# Shaping a nanobody against HI_0028

A surface of helices and β-strands poses a mixed chemical problem: nonpolar side chains need cover, while buried backbone groups and charges need partners to replace water. This site on the UPF0250 protein HI_0028, from Pasteurellaceae, mingles methionines, leucines and aromatic rings with lysines. Every structure and binding effect described here is computed rather than measured.

Target sequence: MTIENDYAKLKELMEFPAKMTFKVAGINREGLAQDLIQVVQKYIKGDYIPKEKRSSKGTYNSVSIDIIAENFDQVETLYKELAKVEGVKMVI

Starting nanobody: QLQLVESGGGLVQAGGSLRLSCTASGSAYAMGWFRQGPGKEREFVAVIIVVVGRTYYVDSVKGRFTISRDNAKNTLYLQMNSLKSEDTAVYYCAARVTFDTDEFYWGKGTRVTVSS

A model of the two together, with the target as the first chain:
């Protein structure tokens, strides 16, 4: 049993358009949310209002972005491209 | 509502190994482990983003812990090797079930104690 098998099943079951919330954890730096929105805008045009939460120690921020994905390619692309933004530690 | 049941915790000597299990009553597209040490806040340990097949670990456990999942059993695992006293904590299974929220469902936890 592998992660790849779970991926294939979930891909087949997803229905579009789909409301999704991306939760991005990264370092606490100026411009993180704006950089993430620029990535989302590149692939899915829209008006985005990110929700930011700081860790209790203040070292990290969590940025949540609500999107509407039209297909699974958009979902895969956003997981990949958001992870590349400077200071991002994970995309959930 | 998703049910998460952890098991596999216990007492282990430093340098030893444990495998934690979390059985889920249904599917989730992200599952992971958090832990809370004595007098500390709950902290992230590891997560599988099932929907895209990606894993993440907190730096302090990289190379020592491995997260994995058995699809047939709806069971998440955390293999913990080279355990240190600082790994002592209650370990919580967490799952993200719906796409339109950033909230996790939580298990009740399983206790891990690493003795020197």
């Amino acid at each position: 049993m592998t992660i790849e098998n779970d991926y294939a099943k979930l891909k087949e079951l997803m229905e579009f358009p789909a409301k999704m919330t991306f939760k991005v954890a990264g370092i606490n730096r100026e411009g993180l949310a704006q950089d993430l929105i620029q990535v989302v805008q590149k692939y899915i045009k829209g008006d985005y209002i990110p929700k930011e939460k700081r860790s209790s120690k203040g070292t990290y921020n969590s940025v949540s972005i609500d999107i509407i994905a039209e297909n699974f390619d958009q979902v895969e692309t956003l997981y990949k491209e958001l992870a590349k933004v400077e200071g991002v530690k994970m995309v959930i | 509502q998703l049910q998460l049941v952890e098991s596999g915790g216990g007492l282990v000597q430093a340098g030893g190994s444990l495998r934690l299990s979390c059985t889920a009553s249904g599917s989730a597209y992200a599952m992971g482990w958090f832990r809370q040490g004595p007098g500390k806040e709950r902290e992230f340990v590891a997560v599988i983003i099932v929907v895209v097949g990606r894993t993440y670990y907190v730096d302090s456990v990289k190379g020592r812990f491995t997260i994995s999942r058995d699809n047939a059993k709806n069971t998440l695992y955390l293999q913990m090797n080279s355990l240190k006293s600082e790994d002592t904590a209650v370990y919580y299974c967490a799952a993200r079930v719906t796409f339109d929220t950033d909230e996790f469902y939580w298990g009740k936890g399983t206790r891990v104690t690493v003795s020197s």

Numbering runs sequentially along each chain, without an antibody scheme. Replacements are always in the binder, and each design is compared with the baseline, the best design so far.

## Design 1: Ile49Asn

The starting nanobody has no reliable placement, so the contacts of Ile49, at the base of CDR2, are unknown. With Ile49Asn in place, the binder is predicted to bind better and becomes the baseline. Asn49 hydrogen-bonds to the backbone of target Val91 and rests against Ile92. Its amide plausibly anchors the terminal strand as a hydrocarbon cannot.

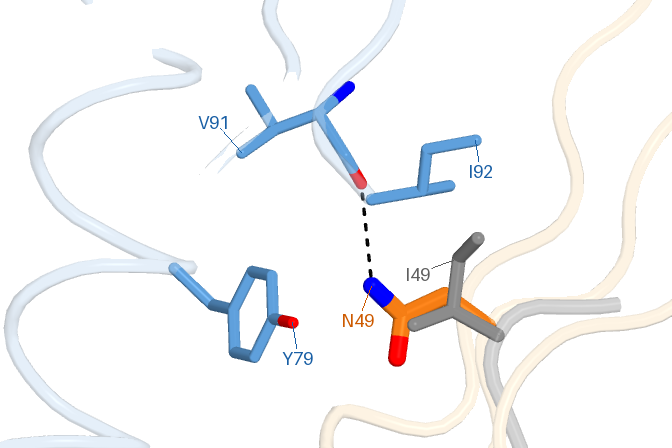
Ile49Asn, with the old side chain gray, the new one orange, and target Tyr79, Val91 and Ile92 blue. In every panel, a dashed line is a polar contact in that particular model; the discussion ignores those that don't recur across predictions.

## Design 2: Tyr56Phe/Thr101Leu/Asp102Tyr

Tyr56 lies across target Lys89, Met90 and Val91, hydrogen-bonding to the Val91 backbone. In CDR3, Thr101 grazes target Thr21, while Asp102 touches Thr21 and hydrogen-bonds to target Ser64. These replacements greatly impair predicted binding and are dropped. No credible complex forms. Each removes a hydroxyl or carboxylate, so lost polar contacts may contribute.

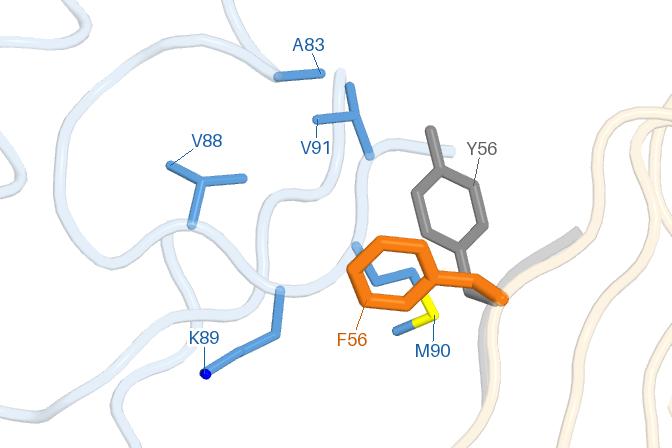
Tyr56Phe overlaid on the earlier pose, beside target Lys89, Met90 and Val91.

## Design 3: Val51Ile/Arg96Glu/Phe99Asn

Val51 meets the target helices at Leu10, Phe72 and Tyr79. In CDR3, Arg96 hydrogen-bonds to the backbone of target Thr21 and Ile92, while Phe99 covers target Leu10, Met14 and Met20 and pairs backbones with Thr21. Introducing the trio is expected to lower binding sharply, so the baseline stands. The placement becomes uncertain, perhaps through charge reversal, lost nonpolar surface or both.

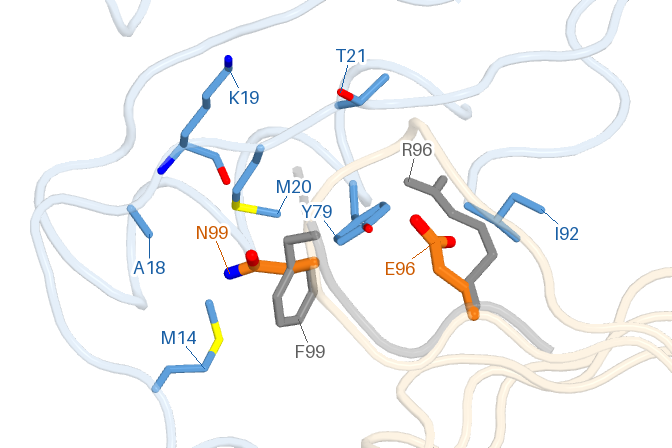
Phe99Asn and Arg96Glu near target Met14, Met20, Thr21 and Ile92.

## Design 4: Tyr29Ile

Tyr29, in CDR1, leans on target Leu10. The modeled complex suggests that Tyr29Ile tightens binding, and it is kept. Ile29 still touches Leu10. Binder Val51 trades Leu10 for target Tyr7, Val52 gains target Glu76, and Asn49 leaves target Ile92. The smaller side chain may let neighboring loops settle against the helices.

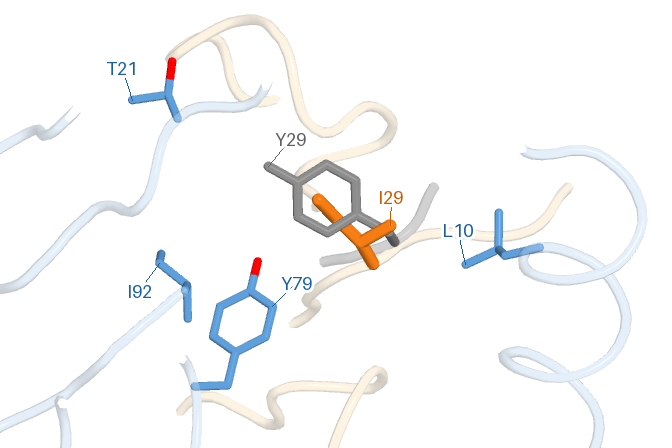
Tyr29Ile with target Leu10, Thr21, Tyr79 and Ile92.

## Design 5: Ile48Pro/Val52Asp/Tyr56Lys

Ile48 brushes target Ile3, Val52 sits against target Glu76, Tyr79 and Lys80, and Tyr56 covers target Lys89 through Val91. With these replacements, the binder is predicted to bind worse, and none is retained. No dependable pose emerges. Proline may distort its strand, and both new charges could face like charges on the target.

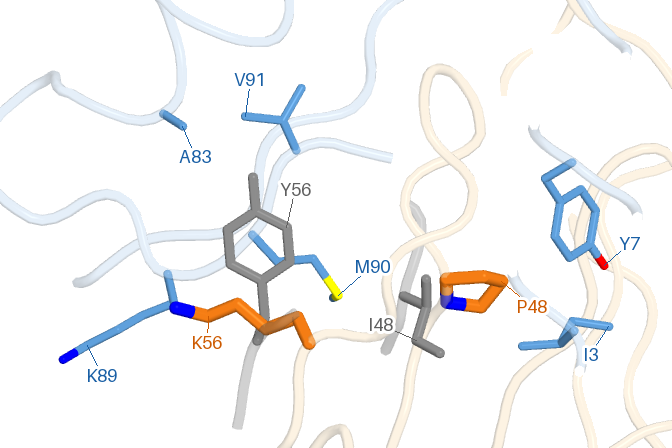
Tyr56Lys and Ile48Pro with target Ile3, Lys89, Met90 and Val91.

## Design 6: Arg54Met/Arg96Asp

Arg54, in CDR2, skims target Lys80 and Ala83. Arg96 bonds to the target backbone at Thr21 and Ile92 and touches Lys23. The pair impairs predicted binding and is set aside. Met54 contacts Lys80, and Asp96 forms a salt bridge with Lys23. That bridge apparently cannot repay the losses, including backbone hydrogen bonds that a carboxylate cannot donate.

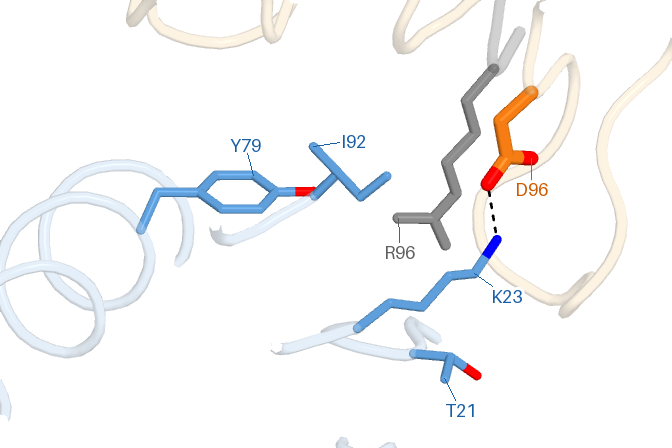
Arg96Asp among target Thr21, Lys23 and Ile92.

## Design 7: Asp102Ala

In this baseline, Asp102 forms a salt bridge with target Lys23. Introducing Asp102Ala is expected to lower binding, so aspartate stays. Ala102 still touches Lys23, but the pose shifts and binder Val52 leaves target Glu76. The charge pair probably steadies this particular arrangement.

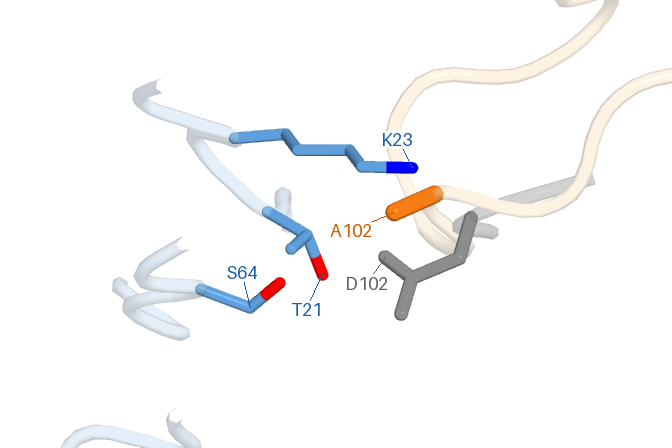
Asp102Ala beside target Thr21, Lys23 and Ser64.

## Design 8: Phe99Leu

Phe99 nestles against target Met14 and Met20, its backbone paired with that of Thr21. Modeling suggests that Phe99Leu loosens binding greatly, and it is discarded. The binder has no trustworthy placement. Hydrophobicity alone seems insufficient, and the methionines may prefer a broad aromatic face.

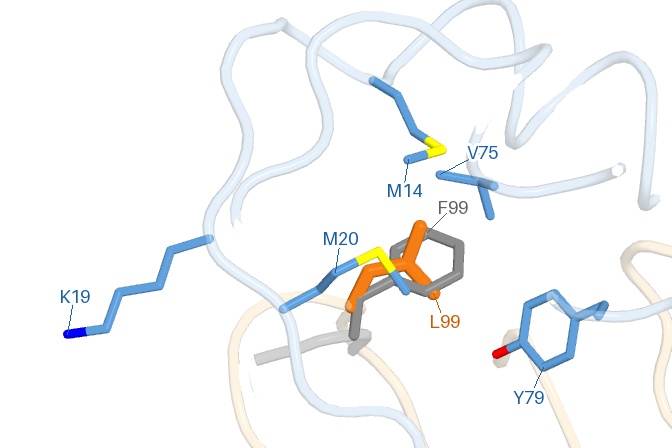
Phe99Leu with target Met14, Met20, Val75 and Tyr79.

## Design 9: Arg96Lys/Phe104Tyr

Arg96 links the target backbone at Thr21 and Ile92, and Phe104, late in CDR3, rests on Ile92. With both replacements, the binder is predicted to bind far worse, leaving the baseline unchanged. No convincing pose remains to explain why. Lysine's shorter reach, the added hydroxyl or their combination could be responsible.

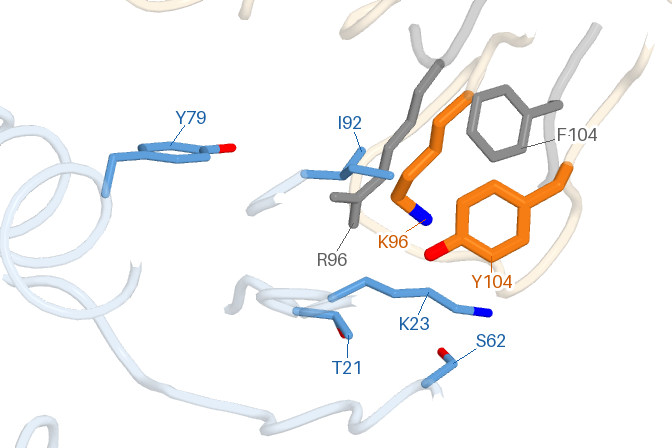
Arg96Lys/Phe104Tyr near target Thr21, Lys23 and Ile92.

## Design 10: Arg96His

Here Arg96, the backbone partner of target Thr21 and Ile92, changes alone. Arg96His severely impairs predicted binding and is rejected. The complex is no longer well defined. Histidine, shorter and mostly neutral, probably cannot bridge the same backbone oxygens.

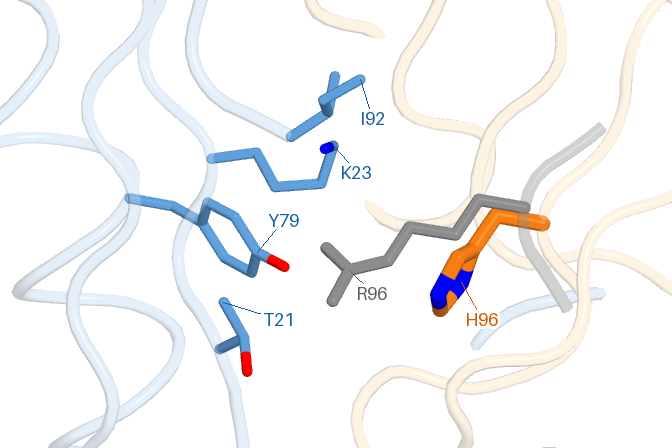
Arg96His overlaid on the earlier pose, with target Thr21, Lys23 and Ile92.

## Design 11: Arg54Ile

Arg54 makes only glancing contact with target Lys80 and Ala83. Introducing Arg54Ile is expected to raise binding, and it joins the baseline. Ile54 just reaches Lys80, while binder Val51 moves from target Tyr7 to Phe72. Removing a positive charge near lysine may help, though the contacts explain little.

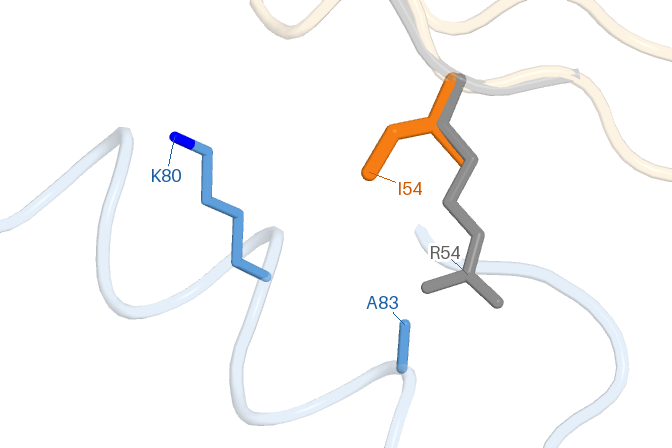
Arg54Ile beside target Lys80 and Ala83.

## Design 12: Thr101Val/Phe104Leu

Thr101 grazes target Thr21, and Phe104 lies against target Lys23 and Ile92. The modeled complex suggests that the pair tightens binding, and both carry forward. Val101 has no persistent contact, Leu104 only brushes Ile92, and binder Asn49 loses target Tyr79. These sparser contacts do not explain the gain.

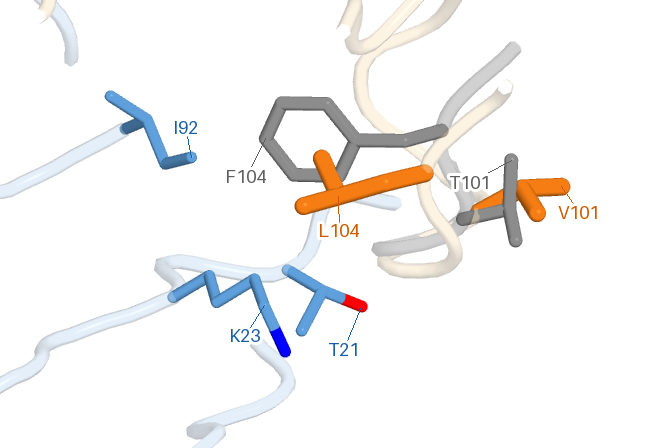
Thr101Val/Phe104Leu with target Thr21, Lys23 and Ile92.

## Design 13: Val50Leu/Asp102Ala

Val50, in CDR2, touches target Asp6. Asp102 now contacts target Thr21 and Lys23 and hydrogen-bonds to Ser64. With both replacements, the binder is predicted to bind better and becomes the baseline. Leu50 reaches target Ile3, Ala102 keeps Thr21, and the backbone of binder Gly39 bonds to target Lys57. Unlike in design 7, Asp102 has no salt bridge to lose, which may make alanine affordable, but neither replacement can be credited alone.

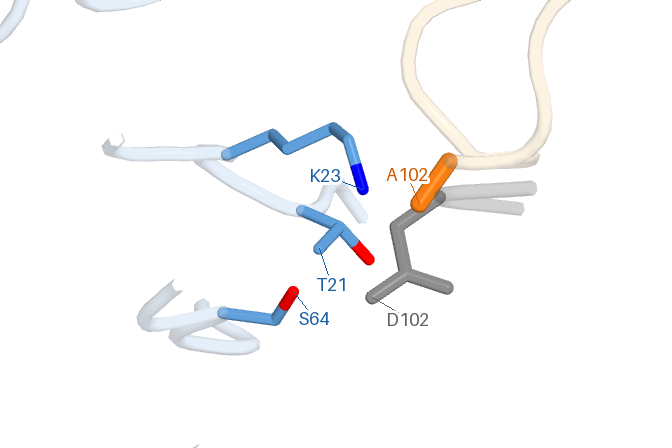
Asp102Ala with target Thr21, Lys23 and Ser64.

## Design 14: Tyr56Val/Arg96Thr

Tyr56 covers target Ala83 and Lys89 through Val91, bonding to the Val91 backbone, while Arg96 holds the target backbone at Thr21 and Ile92. Introducing the pair is expected to lower binding drastically, so neither is kept. No reliable arrangement is found. Short, branched side chains probably cannot reach these strand contacts.

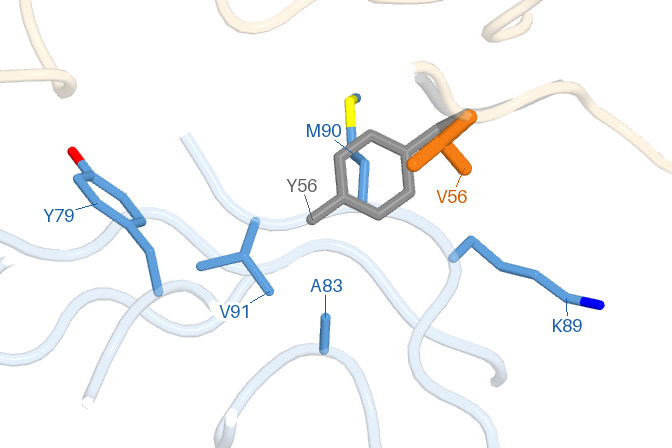
Tyr56Val overlaid on the earlier pose, near target Ala83, Lys89, Met90 and Val91.

## Design 15: Val97Gly

Val97, in CDR3, has no lasting target contact. The modeled complex suggests that Val97Gly leaves binding about the same, and the baseline stands. Gly97 also lacks a steady partner, yet the pose shifts. Binder Ile29 gains target Leu10, Met14 and Tyr79, while binder Ser27 and Glu41 lose contacts with target Asp6 and Ser56, respectively. Gains and losses may cancel.

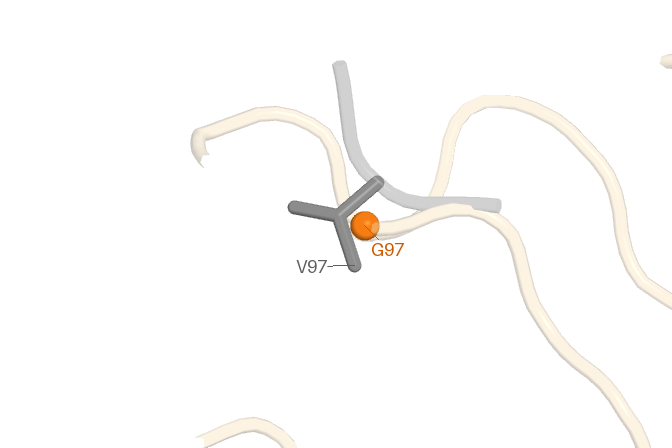
Val97Gly with the old binder overlaid on the new pose and no target residue near enough to draw.

## Design 16: Arg96Lys/Val97Gly/Glu103Thr

Arg96 bonds to the target backbone at Thr21 and Ile92, while Val97 and Glu103 lack steady target partners. With all three replacements, the binder is predicted to bind better and becomes the baseline. Lys96 preserves those bonds, and the pose shifts, again bringing binder Ile29 onto target Leu10, Met14 and Tyr79. Glycine alone changes little, so the gain seems to need at least one companion. The altered loop may accommodate lysine better than that of design 9.

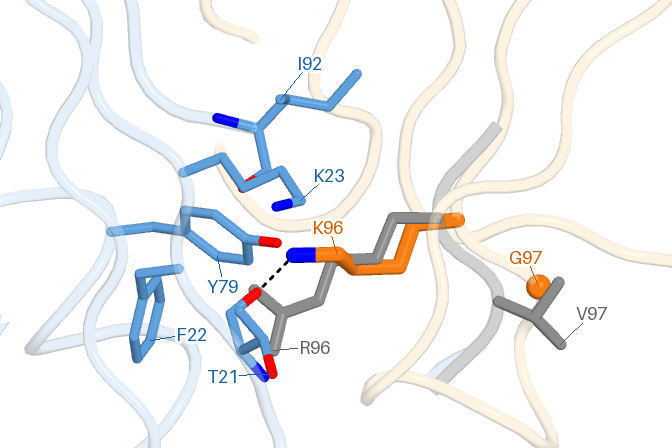
Arg96Lys and Val97Gly with the old binder overlaid on the new pose, near target Thr21, Lys23 and Ile92.

## The resulting nanobody

Design 16 is the best overall, with a confidently modeled interface and far better predicted binding than the start.

Final sequence: QLQLVESGGGLVQAGGSLRLSCTASGSAIAMGWFRQGPGKEREFVAVINLVVGITYYVDSVKGRFTISRDNAKNTLYLQMNSLKSEDTAVYYCAAKGTFDVATLYWGKGTRVTVSS

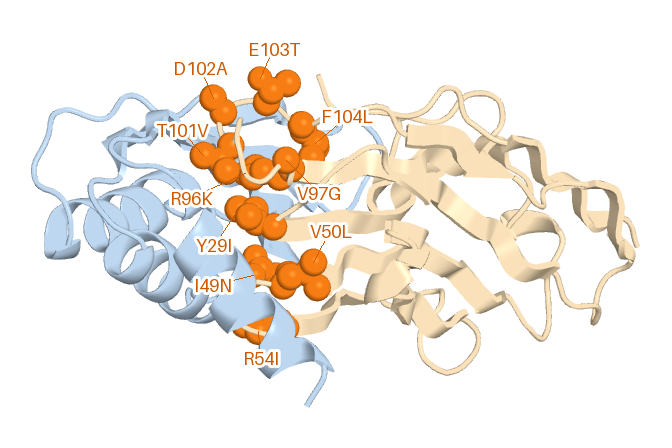
The whole final complex, with the target pale blue, the binder pale orange, and side chains that differ from the start as orange spheres.

## What this target wants

The predictions favor a long, positive hydrogen-bond donor at binder position 96, bridging the target backbone at Thr21 and Ile92. Arginine serves, as does lysine in a suitable loop. They also favor Phe99 over leucine, although in the final pose it touches target Leu13 while binder Val101 takes over target Met20 and the Thr21 backbone. Binder Tyr56 appears suited to the strand from target Lys89 to Val91, though it is never replaced alone.

Against the target helices, the models favor aliphatic side chains: binder Ile29, Val51 and Val52, with isoleucine preferred to arginine at 54. Asparagine beats isoleucine at 49, even though its early hydrogen bond does not persist. Framework Phe34, Phe44 and Val47 cover target Met90, while binder Asp59 and Arg69 pair with target Lys89 and Asp6, respectively.

The predictions argue against short or acidic residues at 96, against losing the ring at 99, and against removing Asp102 while it holds a salt bridge to target Lys23.